Side-chain swaps in an antibody Fv against YhbY

The target was the bacterial ribosome assembly RNA-binding protein YhbY.

Target sequence: MRLTGKQLRHLRALGHHLDPVVQLGKHGITDAVVAATNEAITVHELVKVKRSADCPTSKQDMAAELARALDAEVVQILGHTALLYRRHPDKPVIELPR

Starting Fv, numbered sequentially along each chain: VH: EVQLVESGGGLVQPKGSLKLSCAASGFDFGFLSMNWVRQAPGKGLEWVARIQSESNSYVTYYADSVKDRFTISRDDSQSMLYLQMNNLKTEDTAMYYCVRSVRLYWGQGTSVTVSS VL: DIQMTQSPASLSASVGETVTITCRASGNLYNRLAWFQQKQGKSPQLLVYNAYRLADGVPSRFSGSGSGTQYSLKINSLQPEDFGSYYCQHKGIKQLTFGGGTKLEIK

In silico complex, binder last:
């Protein structure tokens, strides 16, 4: 099951002005990064992450690996940032369009 | 209301096979990774297998104790999770639970007994 | 792979007492730890997630604490309905890992 194009555009609009909750550096995806991102996405459902120039993992692979670790969806990859979304399965905070 | 309802358990002889099912309702099943967790009689909880959502490419993981004998799968159109268990051993005797990864919701369980 | 050791394995206490159950991990969990209660013949129910957050509907006499490699579940003013088994659980990238459990018996 996938987010629709309309739902993705909605999430991208919401995420445009978000500040990154974590930055991935030369060590890439670590347990600390996963845990920090998990803390934020549990509360907010939509979070932005940023990779630095010395991050060894490509931005696509970084976003995919982090999404798998968090049971999240990749909404957008833009420059050195990615938007990740994890809908609360029972009490969602963000209303998604049909 | 969230529901996870397991079925397909029963009595089976060693080296036999069973397929467990879990019917999910009350949430968007296809967006979430799902697990099987088991509990032998009088023992603790043991994770068995996990399957990721479609957006995470349906990647699967297995405990070493069941690897190459058990296959986890899902049918998102029917909101079903499955566990195909082959070459069963007496140590596979347990209550098997369907478990949602996010907000860790547990089903009621289905009992599997592997005995001569 | 993270290994978790839960202590004690069993515990007896009287109604009204305060008890503490401990979970020790082989590596830093960064608070990605949950506590479950399992009553006899029932499936586990979530008590605490992210080490310290109470699940909906859980009485405030339950609390989670800890960081790094050591975490605790505290039950203040123990009630008869608190009898059962308790498990800590960590969600790794691949798998779920459980502590060995603590059986809580009411004297």

All structures and binding effects described here came from computation, and none was measured.

The first variant put asparagine in place of VH Arg100 in CDR-H3, which lay against target Pro89 and formed a salt bridge with target Asp90. The change was predicted to hurt binding badly, so the starting design remained the template, the best design so far. The variant could not be placed reliably on the target. A short, neutral amide probably could not replace arginine's reach and charge.

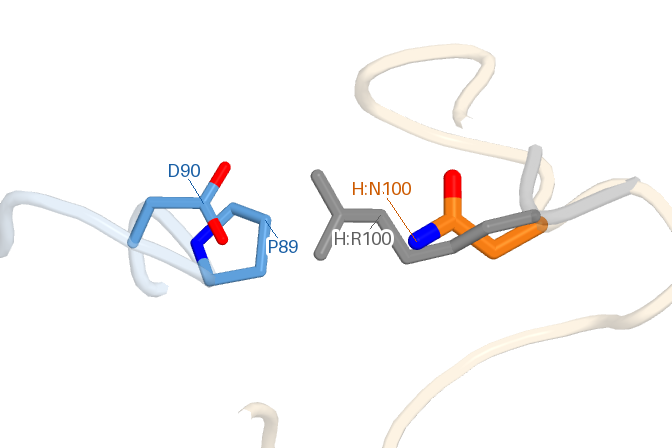
Asparagine (orange) in place of VH Arg100 (gray), overlaid on the template's pose, with target Pro89 and Asp90 (blue). Each close-up shows one of several predicted models, with close polar atoms joined by dashes; a bond that most other predictions lack is treated as absent in the text.

In the same loop, leucine took the place of VH Arg103, which hydrogen-bonded to target His88 and rested on both that residue and Pro89. What this swap did was reduce predicted binding. No dependable pose emerged, so contacts could not explain the loss.

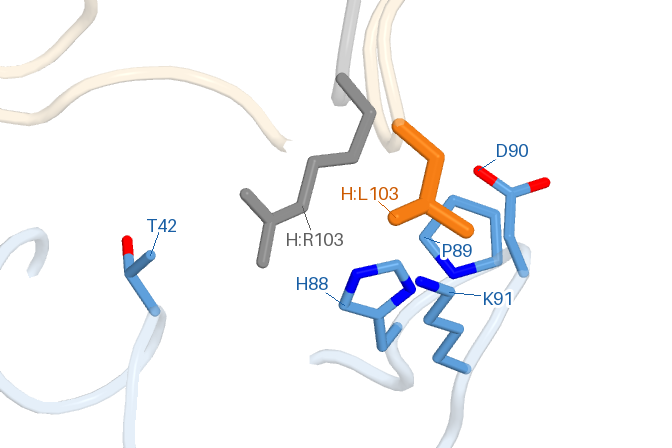
Leucine in place of VH Arg103, overlaid on the template's pose, with target His88, Pro89 and Asp90.

Asparagine was then tried in place of VH Arg103, beside target His88 and Pro89. For this variant, computed affinity fell relative to the template. Asparagine hydrogen-bonded to target His88 and Asp90 but lost the packing on His88 and Pro89, which suggested that covering this loop mattered more than adding polar bonds.

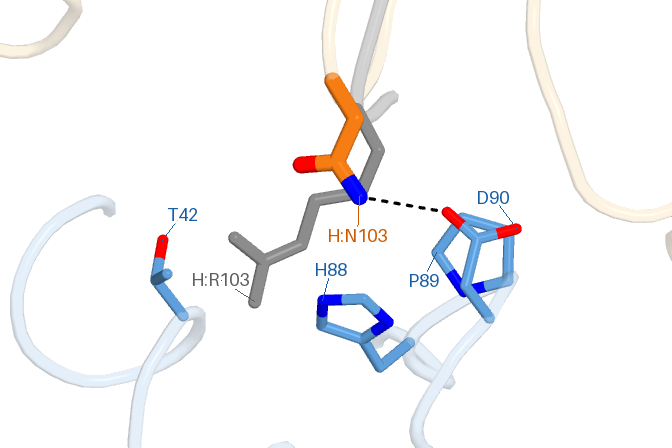
Asparagine in place of VH Arg103, with target His88, Pro89 and Asp90.

Next came glutamate in place of VH Arg100, the partner of target Pro89 and Asp90. The change hurt modelled binding severely, and the pose was uncertain. Like asparagine, glutamate removed the positive charge facing target Asp90, and it may have added repulsion as well.

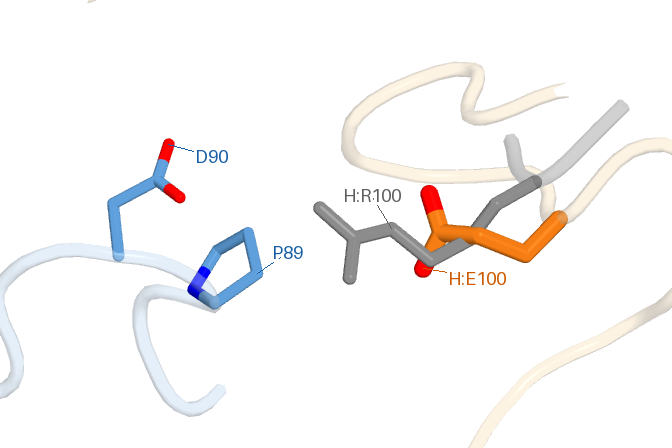
Glutamate in place of VH Arg100, with target Pro89 and Asp90.

In CDR-H2, phenylalanine went in place of VH Gln52, which hydrogen-bonded to the backbone of target Arg68. The effect was to boost predicted binding, and this variant became the template. The ring packed against target Arg68, and VH Ser33 gained a backbone hydrogen bond to target Asp71. Meanwhile VL Lys91 lost its salt bridge to that aspartate and sat near the like-charged target Arg86. Arginine offers an aromatic ring a broad surface, and that packing plausibly outweighed the costs.

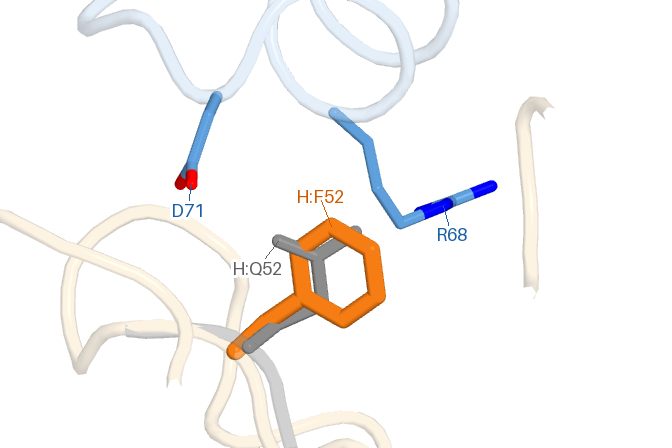
Phenylalanine in place of VH Gln52, with target Arg68 and Asp71.

In CDR-L1, arginine was put in place of VL Tyr30, which covered Asp31, Ala32 and Ala35 on a target helix. Predicted affinity fell far below the template's. Arginine kept the alanine contacts but lost target Asp31 despite their opposite charges, and VH Asn56 lost its hydrogen bond to the backbone of target Ala72. A flat ring apparently suited this alanine-rich patch better than a flexible, charged chain.

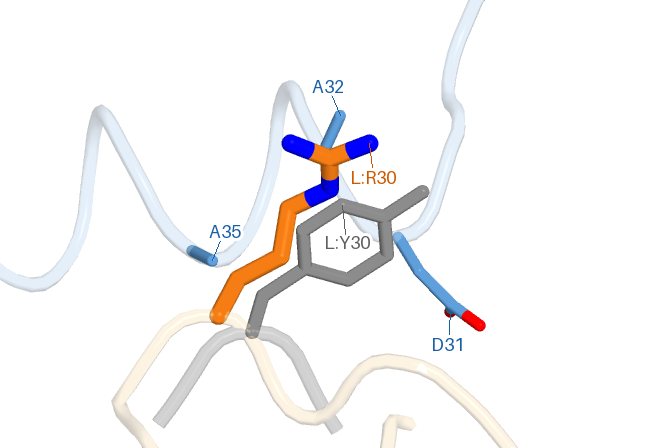
Arginine in place of VL Tyr30, with target Asp31, Ala32 and Ala35.

Another variant had asparagine in place of VH Gly30, a CDR-H1 residue without a persistent target contact. The change hurt computed binding. Asparagine touched target Met1, while neighbouring VH Phe31 traded its contact with target Arg2 for one with Arg87. The added side chain may have disturbed a loop shape that glycine allowed.

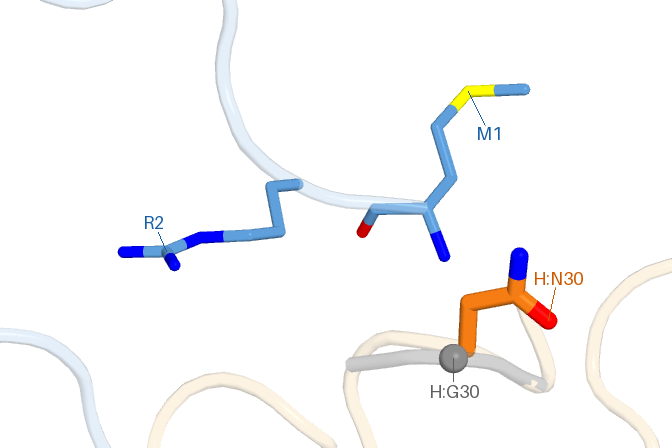
Asparagine in place of VH Gly30, with target Met1 and Arg2.

Alanine then went in place of VH Leu32, which leaned on target Pro89. What the swap did was weaken predicted binding. Alanine made no lasting target contact, and VH Ser33 lost its backbone hydrogen bond to target Asp71, although VL Asn50 gained a hydrogen bond to target Thr42. Losing hydrophobic cover over the proline was the likely cost.

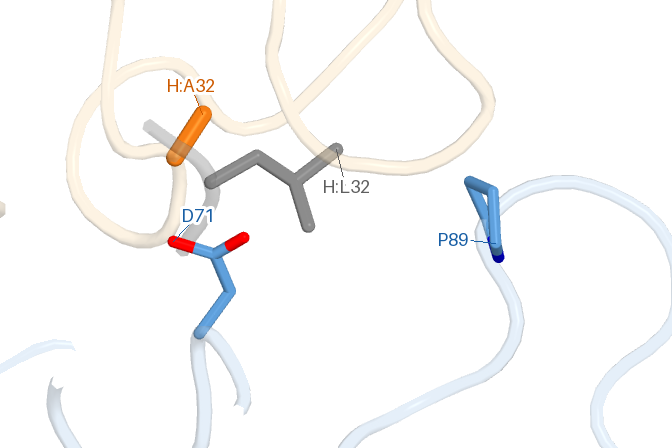
Alanine in place of VH Leu32, with target Asp71 and Pro89.

Serine was tried in place of VH Gly30, which had no regular partner on the target. For this variant, modelled affinity dropped. Serine touched target Met1 and hydrogen-bonded to its backbone, with nothing lost elsewhere. The contacts did not account for the drop, though glycine's backbone freedom might.

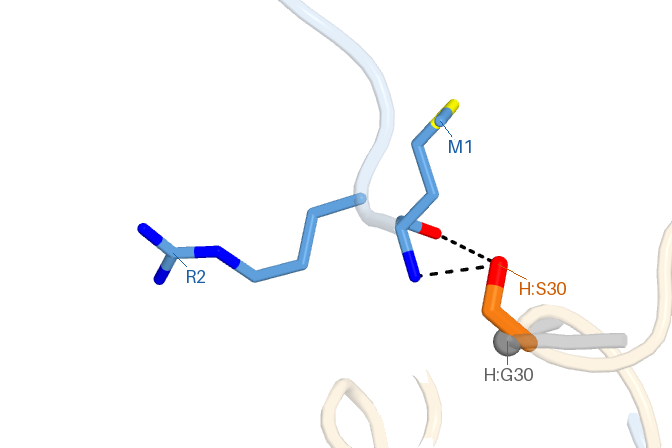
Serine in place of VH Gly30, with target Met1 and Arg2.

In CDR-H2, tyrosine took the place of VH Ser55, which hydrogen-bonded to target Glu73. The change was predicted to hurt binding greatly. The ring lay against target Arg2 and Glu73 without that bond, and VH Asn56 moved its hydrogen bond from the backbone of target Ala72 to that of Arg68. The extra bulk probably displaced the loop.

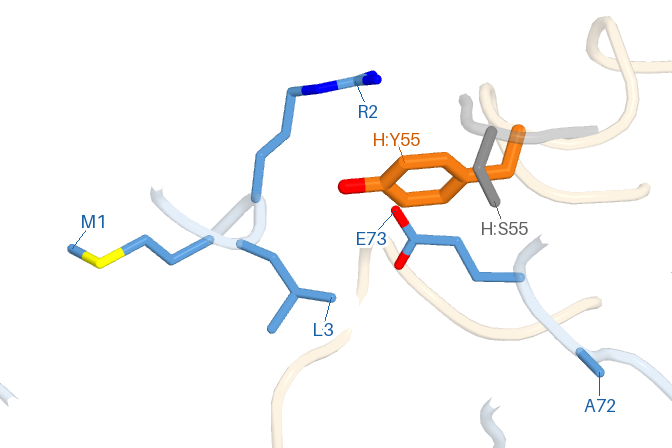
Tyrosine in place of VH Ser55, with target Arg2, Ala72 and Glu73.

Leucine was next put in place of VL Tyr30, the ring over target Asp31, Ala32 and Ala35. Its effect was to reduce computed binding. Leucine reached target Asp31 and Ala35 but not Ala32, and VH Asn56 gained a hydrogen bond to the backbone of target Arg68. As with arginine, incomplete coverage of the helix was a likely cause.

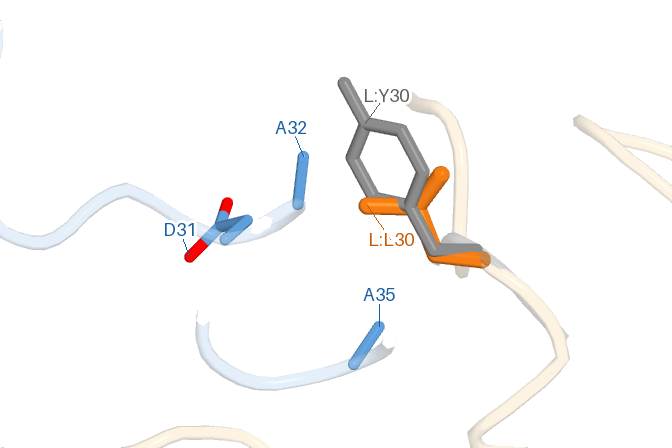
Leucine in place of VL Tyr30, with target Asp31, Ala32 and Ala35.

Tyrosine went in place of VH Arg50, which formed a salt bridge from CDR-H2 to target Asp71. Predicted affinity fell relative to the template. Tyrosine hydrogen-bonded to the aspartate, which lost its backbone bond from VH Ser33 and its packing with VH Val102. Elsewhere, VL Arg32 bonded to the backbone of target Ala69, VL Asn50 bonded to target Thr42, and VL Lys91 no longer neared target Arg86. These gains apparently could not repay the weakened network around the aspartate.

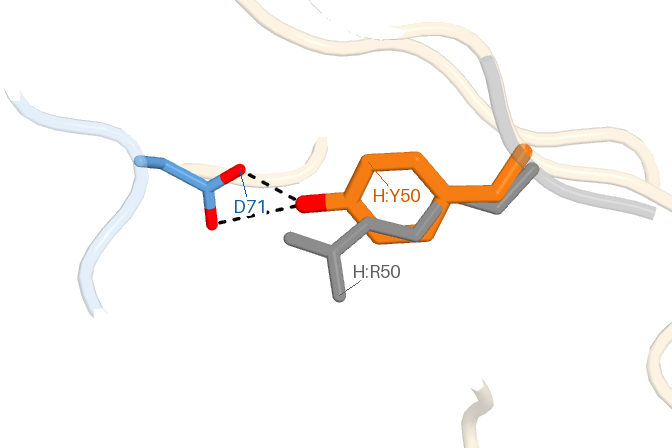
Tyrosine in place of VH Arg50, with target Asp71.

Glutamine was tried in place of VH Arg103, which still hydrogen-bonded to target His88 and lay across His88 and Pro89. The change helped predicted binding and joined VH Phe52 in the template. Glutamine gave up the hydrogen bond but kept the packing, the reverse of asparagine. A polar side chain long enough to cover this loop seemed to suffice, although the contacts did not show why it surpassed arginine.

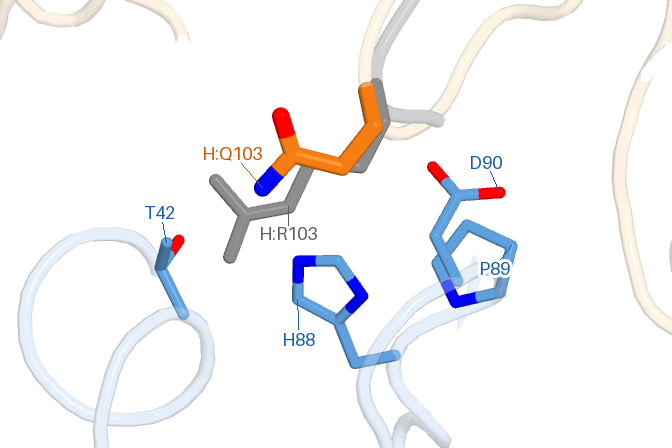
Glutamine in place of VH Arg103, with target His88, Pro89 and Asp90.

Asparagine then took the place of VH Ser55, which in this template rested against target Glu73. What this swap did was lower modelled binding. The contact persisted and VH Phe31 gained one with target Arg87, so no lost interaction explained the result. The site may simply have had little room beyond a serine.

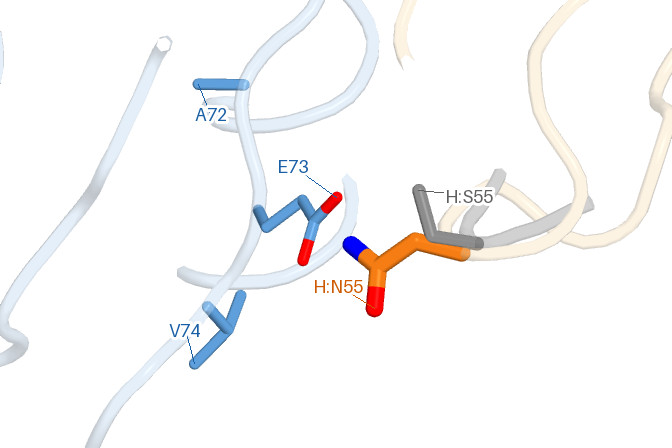
Asparagine in place of VH Ser55, with target Ala72, Glu73 and Val74.

Aspartate went in place of VH Gly30, which now just grazed target Met1. For this variant, computed affinity declined. Aspartate packed against that methionine and hydrogen-bonded to its backbone, while VH Glu54 lost its own bond there. Asparagine, serine and aspartate had all added contact without benefit, suggesting that the loop favored glycine itself.

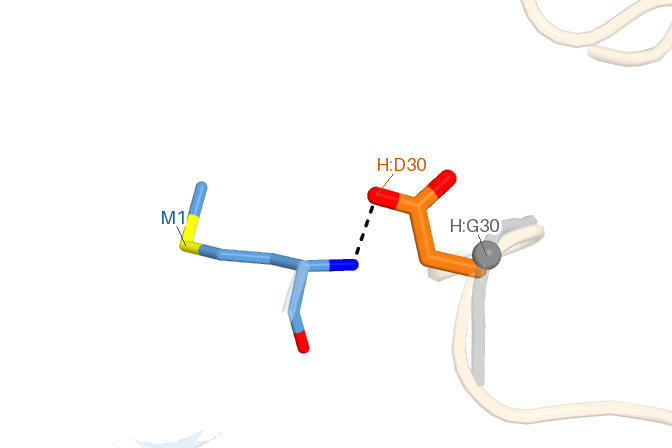
Aspartate in place of VH Gly30, with target Met1.

Leucine was put in place of VH Ser55, against target Glu73. The change hurt predicted binding sharply. Leucine kept that contact, but VH Glu54 and Asn56 lost their hydrogen bonds to the target backbone at Met1 and Ala72. New packing of VL Arg32 on target Asn38 and VL Ile93 on target Val34 did not compensate. Crowding again seemed likely, with leucine and tyrosine tolerated less than the smaller asparagine.

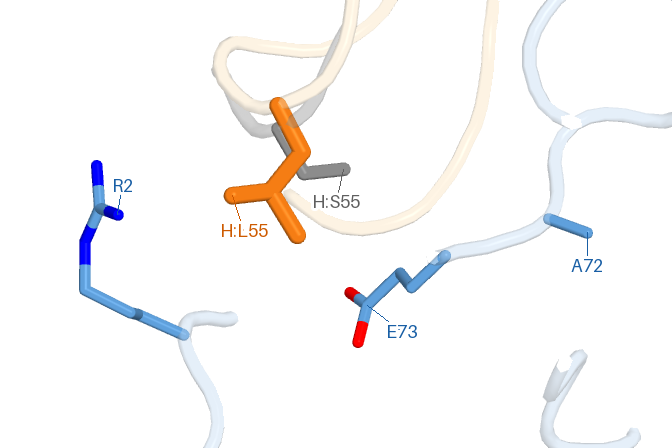
Leucine in place of VH Ser55, with target Arg2, Ala72 and Glu73.

In CDR-L1, threonine took the place of VL Arg32, which touched target Ala35. The effect was to strengthen modelled binding, and the swap entered the template. Threonine touched the same alanine, so the contacts left the gain unexplained. A compact, neutral residue may have made that contact at less cost in flexibility and desolvation.

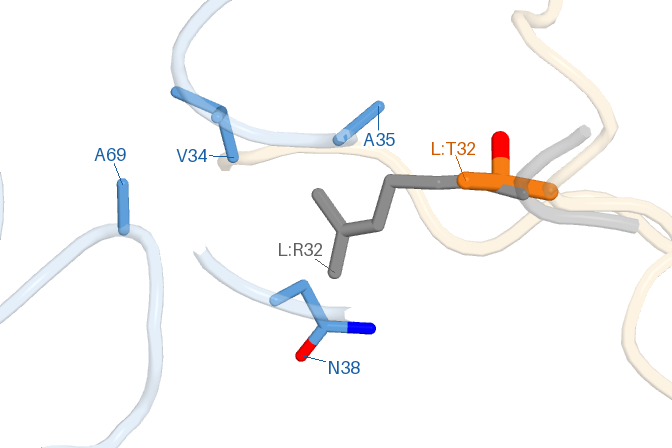
Threonine in place of VL Arg32, with target Val34, Ala35 and Asn38.

In CDR-L3, arginine went in place of VL Lys94, which made no sustained contact with the target. Predicted affinity stayed about level, and the template kept its lysine. Arginine found no partner either, so exchanging one positive side chain for another probably changed little.

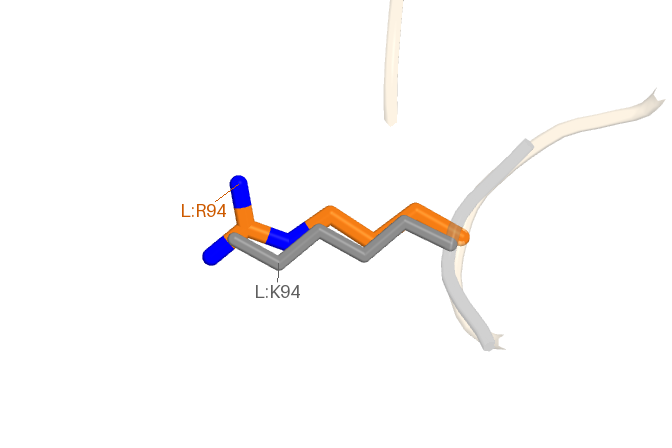
Arginine in place of VL Lys94, with no target residue near enough to draw.

The best design overall carried phenylalanine in place of VH Gln52, glutamine in place of VH Arg103 and threonine in place of VL Arg32. It was predicted to bind far better than the starting Fv, and its interface was modelled with confidence.

Final sequence: VH: EVQLVESGGGLVQPKGSLKLSCAASGFDFGFLSMNWVRQAPGKGLEWVARIFSESNSYVTYYADSVKDRFTISRDDSQSMLYLQMNNLKTEDTAMYYCVRSVQLYWGQGTSVTVSS VL: DIQMTQSPASLSASVGETVTITCRASGNLYNTLAWFQQKQGKSPQLLVYNAYRLADGVPSRFSGSGSGTQYSLKINSLQPEDFGSYYCQHKGIKQLTFGGGTKLEIK

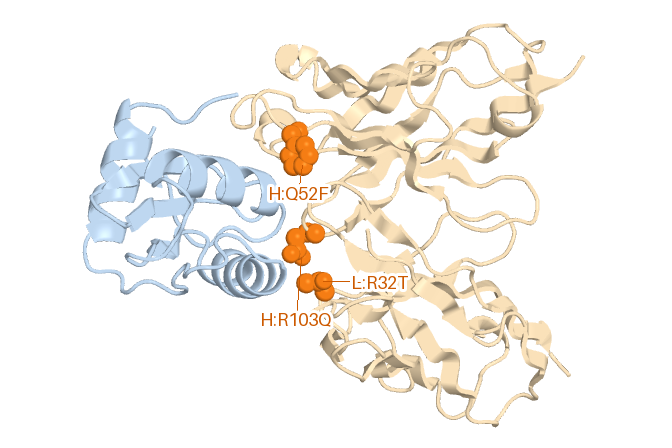
The final complex, with the target pale blue, the Fv pale orange and the side chains that differ from the start as orange spheres.

The predictions favored a binder that met the target's aspartates with arginines, VH Arg100 at target Asp90 and VH Arg50 at target Asp71. They also favored broad packing: aromatic rings at VH position 52 against target Arg68 and at VL position 30 over target Asp31, Ala32 and Ala35, leucine at VH position 32 on target Pro89, and glutamine at VH position 103 across target His88 and Pro89. VH Phe31 covered the target's N-terminus, though it was never varied.

Elsewhere the predictions preferred small residues, namely VH Gly30, VH Ser55 and VL Thr32. They argued against removing the arginine salt bridges, shortening side chains that covered target Pro89, enlarging VH position 55, or adding a side chain at VH position 30 merely to gain a contact.